Biochemist: The target is a protein adenylyltransferase from Actinomycetes, possibly just one domain of it.

Target sequence: MPGTQVLRNLFGITDSEELHDSERAVVYFRMMEFCARPLEGNFDYAHFRAIHHMLFQDVYEWAGQERTAPTGQFMVKDGHAYYPAGPELRKRAEALFAGLRRDDFFRGLAIEDFVPKLAELWGELNVVHSFREGNTRTQWMFFKALVEHAGHSLDIHRTEKDAEYRARFIAARYHSQDTGDNSQLATVLREVIS

Starting minibinder: MKTIDEIVEMFLELYERKKRGEASGEEIKEVFESLTVEQLIEAKDRGSARYPGFKSAFYALFKPATPDSDGDSDGFDDDDRRARWVPA

Computed backbone of the complex, before any changes:
């Protein structure tokens, strides 16, 4: 998989690990900024893409844009499949966000009803995998805003501070992707939502 | 309490010291930890609007957690560099 690990970037970096380090620092600061001054929006697909742009605008020229490849086939990472780029990806993303709007952004739900719905949406949005990079960080920022809009609170720092929790979150999200069973994802999310 | 202009100047000086090898990673970390998130955002925005290259220098100083005791992770599992293409 030569060449797929070094994305074209605004730093002009051609070394994979150097790009990773620089991207991480810039995006981490942007996440701090988002948390202090959330990007306003309507919690639709355009808002989700705008959050990616806000986080990655200093790293990638394509910040906020759907990935353009592969078309007509699944994208595979570590044995896990994600939506084909283009109309299929966009159609699925728009359907998920239309459903969120129909559910009134999960507002008015007790936490016992809220968390399973959140887990389902999160798992499905992750399988869409809209961007070439930065999907997880964009998900956390979007869902932090959504959770707060619904009247709850999401602890975004737990994955940074607790390696065991981070491993369980990653495994739970793969379980949702691989099986359609979101119960493990709901469990780990419940631990960071109050 | 430092003004935002004083913080902007402090970062300019800190970056010059870093380039000369006169500022350790720990000293730089302590500077960032001495400021509120709001001060950091405002300094970045004002410095960037006023001085060409300030934003790049600011980010060169900011190193959030690469060497924390549990490895290379920033706590988020973004690494789509390993994603493969299957022919159309």
């Amino acid at each position: 998989m030569p060449g797929t690990q070094v994305l074209r970037n605004l730093f002009g970096i051609t070394d994979s690990e150097e790009l990773h380090d620089s991207e991480r620092a810039v995006v981490y600061f942007r996440m701090m900024e988002f948390c202090a001054r959330p990007l306003e929006g309507n919690f639709d697909y355009a808002h989700f893409r705008a959050i990616h742009h806000m986080l990655f605008q200093d790293v990638y020229e394509w910040a906020g844009q759907e990935r353009t490849a592969p078309t007509g086939q699944f994208m595979v990472k570590d044995g896990h499949a994600y939506y084909p780029a283009g109309p299929e990806l966009r159609k699925r993303a728009e359907a998920l966000f239309a459903g969120l709007r129909r559910d009134d952004f999960f507002r008015g739900l007790a936490i016992e009803d809220f968390v399973p719905k959140l887990a389902e949406l999160w798992g499905e949005l992750n399988v869409v995998h809209s961007f070439r990079e930065g999907n997880t960080r964009t998900q956390w920022m979007f869902f932090k805003a959504l959770v707060e809009h619904a009247g709850h609170s999401l602890d975004i720092h737990r994955t940074e501070k607790d390696a065991e929790y981070r491993a369980r979150f990653i495994a739970a999200r793969y379980h949702s992707q691989d099986t359609g069973d979101n119960s493990q994802l709901a469990t780990v999310l419940r631990e960071v939502i109050s | 309490m430092k003004t935002i202009d004083e913080i902007v100047e402090m970062f300019l000086e800190l970056y010059e010291r870093k380039k000369r090898g006169e500022a350790s990673g720990e000293e730089i970390k302590e500077v960032f930890e001495s400021l509120t998130v709001e001060q950091l955002i405002e300094a970045k925005d004002r410095g960037s609007a006023r001085y060409p290259g300030f934003k790049s220098a600011f980010y060169a100083l900011f190193k959030p957690a690469t060497p924390d005791s549990d490895g290379d992770s920033d706590g988020f599992d973004d690494d789509d560099r390993r994603a493969r293409w299957v022919p159309a």

Every structure and outcome here is computed, not measured, with effects judged by comparing predicted interfaces.

The first round changes binder Arg81 to Lys. What does that do?

Structural biologist: This loop arginine hydrogen-bonds to the backbone of target Ser16 and rests against His20. Predicted affinity is about unchanged, so arginine stays. Lysine reaches target Leu7 and Leu19 and pairs with Glu23 and Glu133, but binder Asp74 loses its salt bridge to target Arg137. Gains and losses may cancel.

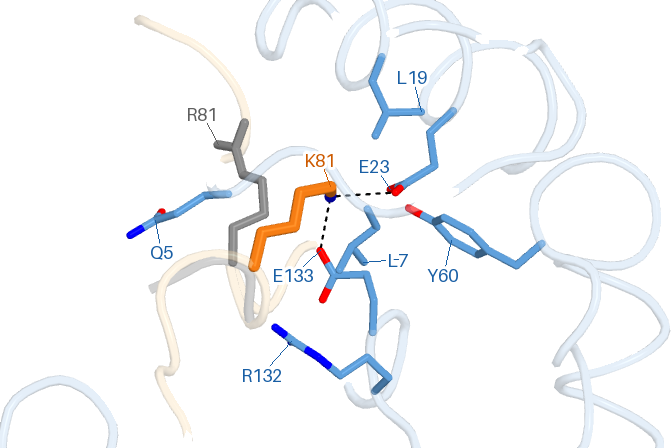
Arg81 to Lys near Leu19, Glu23 and Glu133, with the old side chain gray, the new one orange and target residues blue. Only one of the repeated predictions is pictured each time, with dashes for its possible hydrogen bonds; the text follows the consensus of the predictions, so the two can differ.

Biochemist: What about Tyr59 to Val, in the binder's fourth helix?

Structural biologist: The tyrosine lies against target Val26, Phe29 and Asp58, and hydrogen-bonds to Arg30 and Asp58. The substitution is strongly disfavored by the calculation, which cannot place the binder reliably. Valine is probably too short for that surface, and has no hydroxyl.

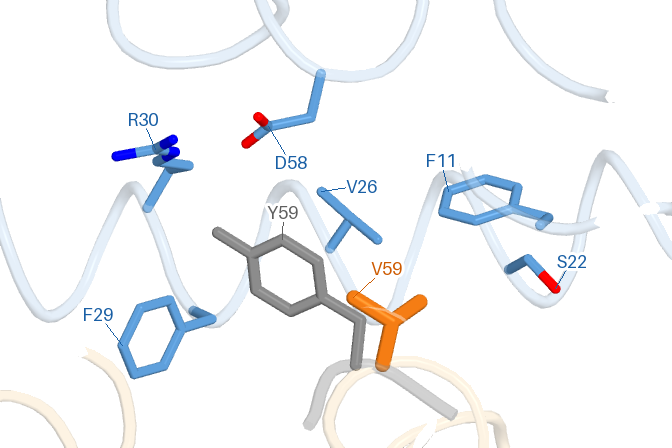
Tyr59 to Val, with target Val26, Phe29, Arg30 and Asp58.

Biochemist: And Lys55 to Pro, in the same helix?

Structural biologist: Lys55 forms a salt bridge with target Asp58, close to Arg30. Predicted affinity falls. Proline makes no lasting contact, the binder shifts, and its Tyr59 also lets go of Asp58. Both the missing charge and proline's tendency to disrupt helices could contribute.

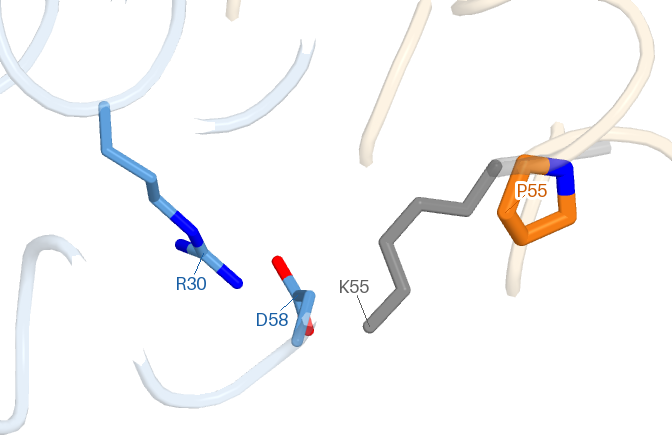
Lys55 to Pro, with target Arg30 and Asp58.

Biochemist: How does binder Phe58 to Met fare?

Structural biologist: Its ring meets target Phe29. By the model, this variant is much less likely to bind, and no trustworthy arrangement emerges. Methionine is also hydrophobic, so the flat, rigid ring may be what matters.

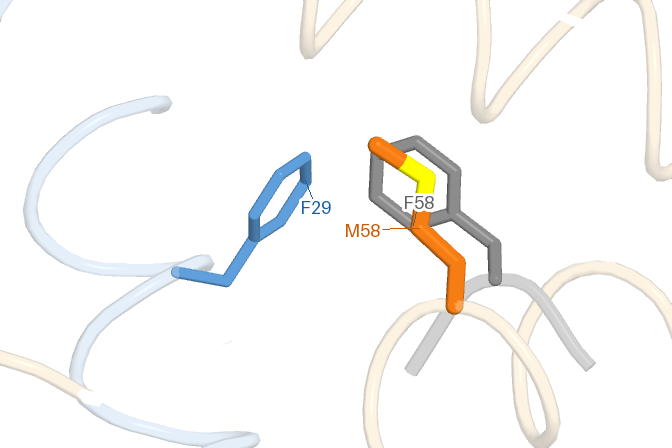
Phe58 to Met, beside target Phe29.

Biochemist: Next is Asp80 to Ile, in the binder's loop.

Structural biologist: Asp80 pairs with target Lys77, hydrogen-bonds to His129 and Asn135, and uses its backbone to bond with Glu133. The variant is predicted to bind more weakly. Isoleucine only grazes Glu133, and the binder moves. That polar network apparently outweighs any repulsion between the aspartate and Glu133.

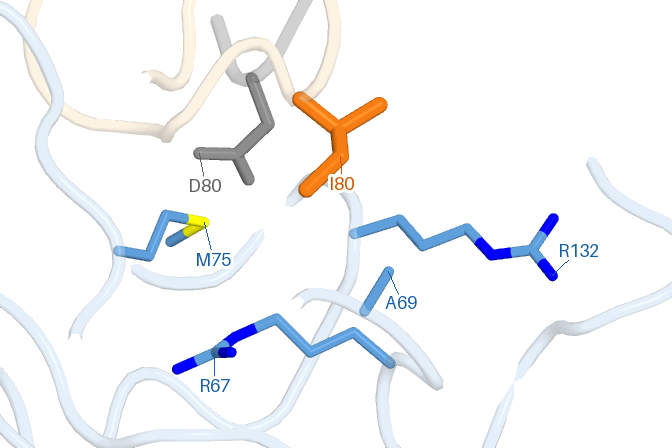
Asp80 to Ile near target Met75 and Arg132, with the old binder overlaid on the new pose.

Biochemist: What happens with binder Ser56 to Met?

Structural biologist: This fourth-helix serine has no consistent contact with the target. Predicted affinity rises, and Met56 joins the best design so far. The longer side chain reaches target Phe11, probably adding hydrophobic packing that serine is too small to supply.

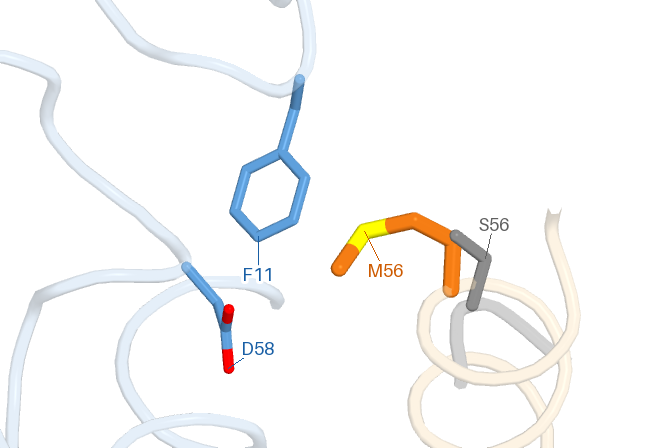
Ser56 to Met, with target Phe11 and Asp58.

Biochemist: Then, on that design, Asp74 to Asn?

Structural biologist: Here the loop aspartate sits against target Arg24 and Tyr28, with salt bridges to Arg24 and Arg137. The variant is predicted to bind much more tightly, so Asn74 is carried forward with Met56. Asparagine keeps the packing and hydrogen-bonds to Arg24's side chain and backbone. Binder Lys63 now meets target Asp21, and binder Thr66 meets Ala25 and Tyr28. An amide can donate a hydrogen bond where a carboxylate cannot, which may seat the loop better despite the lost salt bridges.

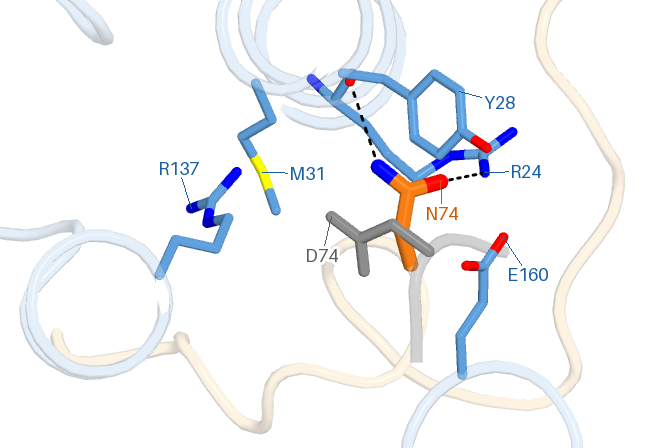
Asp74 to Asn, with target Arg24, Tyr28 and Arg137.

Biochemist: What about Lys29 to Arg, in the binder's second helix?

Structural biologist: The lysine makes no regular contact with the target. The variant is inferior to the best design so far by the score. Arginine makes none either, so the contacts offer no explanation.

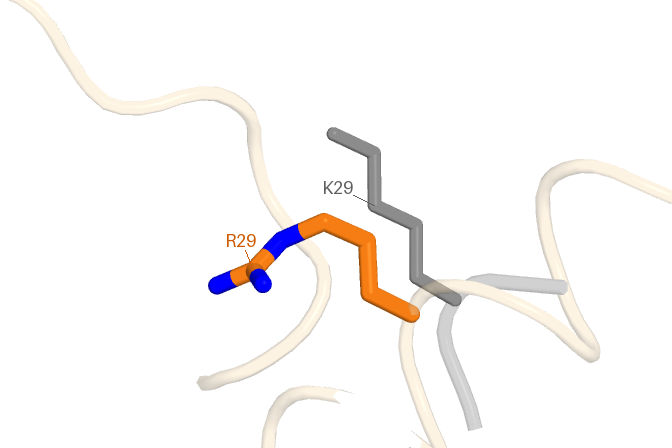
Lys29 to Arg, with no target residue close enough to draw.

Biochemist: And binder Pro67 to Leu?

Structural biologist: This loop proline leans on target Tyr28. The calculation disfavors the substitution. Leucine touches target Asp21 instead, while binder Thr66 comes away from Ala25 and Tyr28. Proline's rigidity may hold this stretch in place.

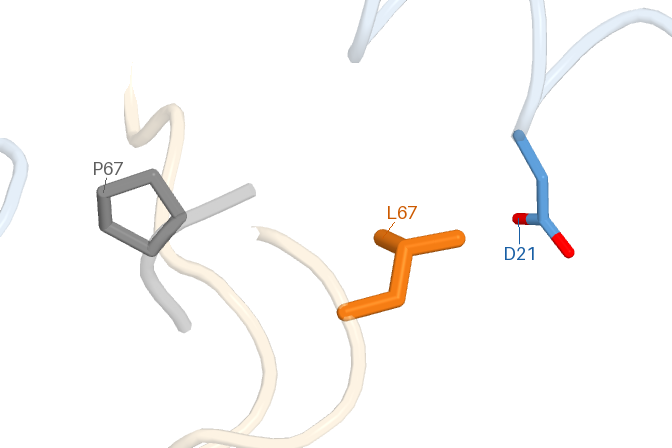
Pro67 to Leu near target Asp21, with the old binder overlaid on the new pose.

Biochemist: How about Ala83 to Ser, further along the binder's loop?

Structural biologist: Ala83 touches target Met75, in a strand. The calculation barely distinguishes the two designs, and alanine stays. Serine keeps the same contact, suggesting that either small side chain fits.

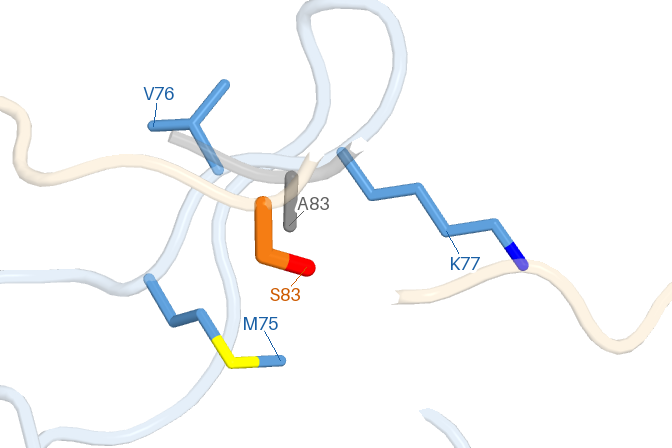
Ala83 to Ser, with target Met75, Val76 and Lys77.

Biochemist: What does binder Tyr59 to Phe do?

Structural biologist: Tyrosine still packs with target Val26, Phe29 and Asp58 and hydrogen-bonds to Arg30 and Asp58. Predicted affinity falls, though less than it did with valine. Phenylalanine preserves the packing but loses those hydrogen bonds, which suggests that ring and hydroxyl each contribute.

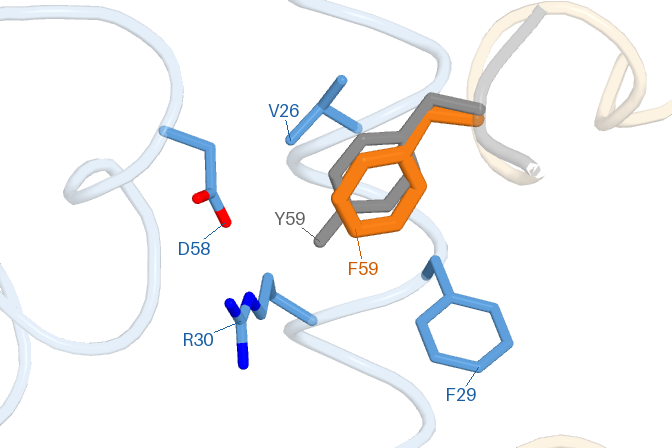
Tyr59 to Phe, with target Val26, Phe29, Arg30 and Asp58.

Biochemist: And binder Arg81 to Asn?

Structural biologist: In the best design so far, Arg81 only brushes target His20 and Glu133. The model makes this variant far less likely to bind. Asparagine finds no stable partner, the binder shifts, and its Asp80 loses the hydrogen bond to target His129. Since lysine was tolerated, length or positive charge may help in this acidic loop, but arginine's faint contacts don't explain so large an effect.

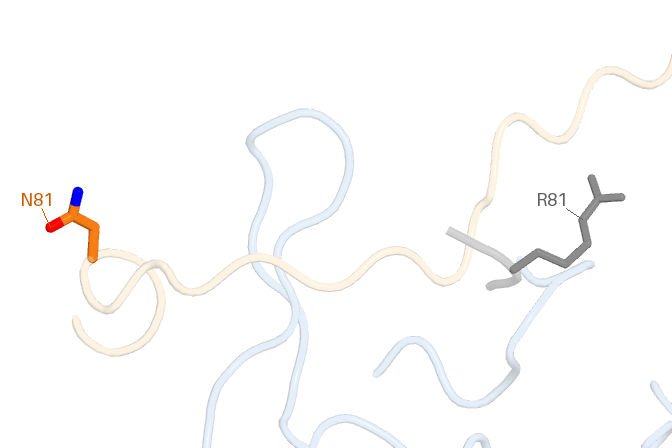
Arg81 to Asn, with the old binder overlaid on the new pose and no target residue near enough to draw.

Biochemist: This round takes Glu42 to Lys, in the binder's third helix.

Structural biologist: Glu42 forms a salt bridge with target Arg37. Predicted affinity drops sharply. Lysine hardly reaches Arg37, and binder Lys63 and Thr66 lose contacts further away. Turning attraction into repulsion probably unsettles the helix's placement.

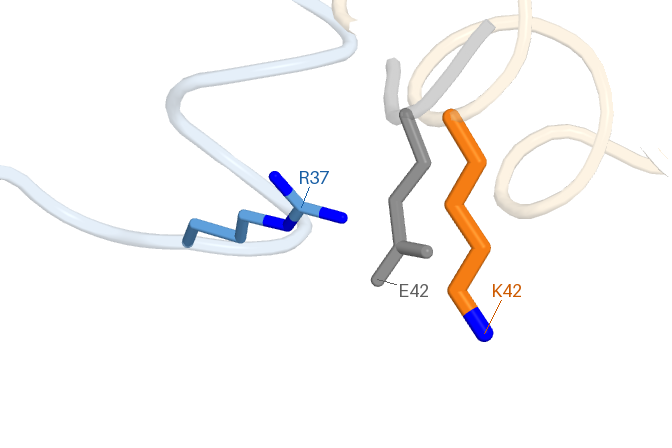
Glu42 to Lys, beside target Arg37.

Biochemist: What comes of binder Arg84 to Trp?

Structural biologist: Near the chain's end, Arg84 makes a backbone-to-backbone hydrogen bond with target Val76. The variant is far inferior by the score. Tryptophan lies against target Tyr28 and Met31 instead, and the binder is repositioned. The new hydrophobic contact seemingly cannot make up for losing the pairing with the target's strand.

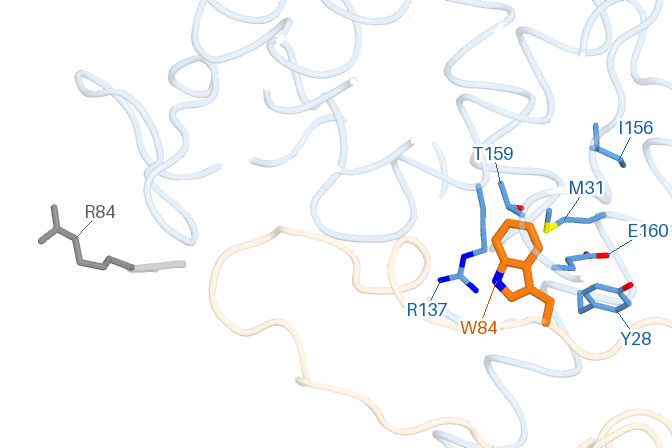
Arg84 to Trp near target Tyr28 and Met31, with the old binder overlaid on the new pose.

Biochemist: And Thr66 to Ser, in the binder's loop?

Structural biologist: Thr66 nestles against target Ala25 and Tyr28. Binding is predicted to be weaker. Serine holds no steady contact, and binder Lys63 and Pro67 lose packing too, although Pro64 moves onto Ala25 and Tyr28. Threonine's methyl group probably helps secure this segment.

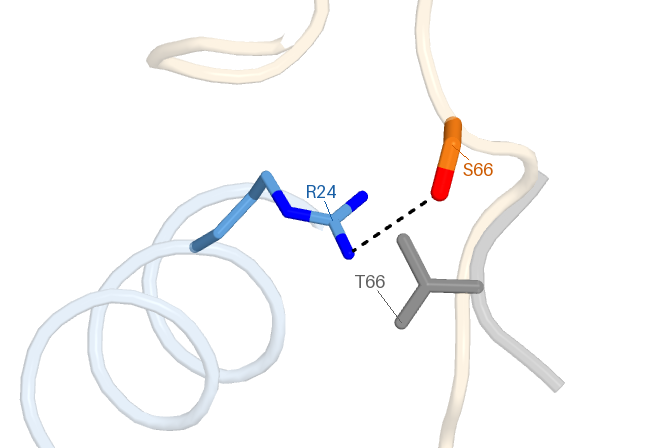
Thr66 to Ser near target Arg24, with the old binder overlaid on the new pose.

Biochemist: What about binder Tyr59 to Ser?

Structural biologist: Again the tyrosine covers target Val26 and Phe29 and bonds to Arg30 and Asp58. The calculation heavily disfavors the substitution. Serine only skims Val26. Taken with valine and phenylalanine, this suggests that the ring matters most, filling the space and carrying the hydroxyl out to its partners.

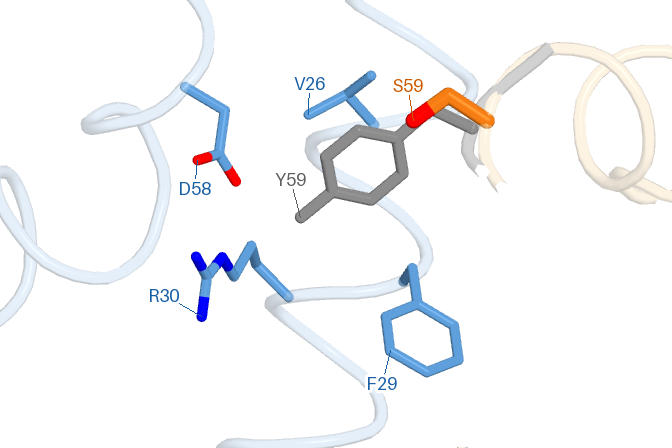
Tyr59 to Ser, with target Val26, Phe29, Arg30 and Asp58.

Biochemist: Which design is best overall?

Structural biologist: The one combining Ser56 to Met and Asp74 to Asn. Its interface is confidently modelled, and it is predicted to bind much more tightly than the starting design.

Final sequence: MKTIDEIVEMFLELYERKKRGEASGEEIKEVFESLTVEQLIEAKDRGSARYPGFKMAFYALFKPATPDSDGDSNGFDDDDRRARWVPA

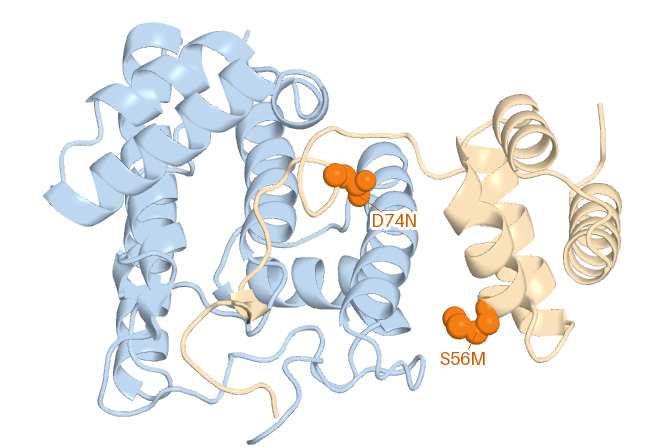
The final complex, with the target pale blue, the binder pale orange and the substituted side chains as orange spheres.

Biochemist: So what does this target want from a binder?

Structural biologist: On the binder's helices, the predictions favor aromatic rings at 58 and 59 against target Phe29, with tyrosine at 59 to reach Arg30 and Asp58. They also favor methionine at 56 for target Phe11, glutamate at 42 for Arg37, and lysine over proline at 55 for Asp58.

In the binder's loop, they favor Thr66 and Pro67 against target Tyr28, a neutral amide at 74 for Arg24, and Asp80 among Lys77, His129 and Asn135. Position 81 suits a long basic side chain, 83 accepts alanine or serine, and Arg84 keeps the backbone pairing with target Val76. Binder Phe76 against target Met31 and Trp140, and binder Asp78 bonded to target residues 135 to 137, also look central, though no round substitutes them.

The calculations argue against removing the rings at 58 or 59, putting positive charge opposite target Arg37, shortening 81 to asparagine, or trading the polar contacts at 80 and 84 for hydrophobic bulk.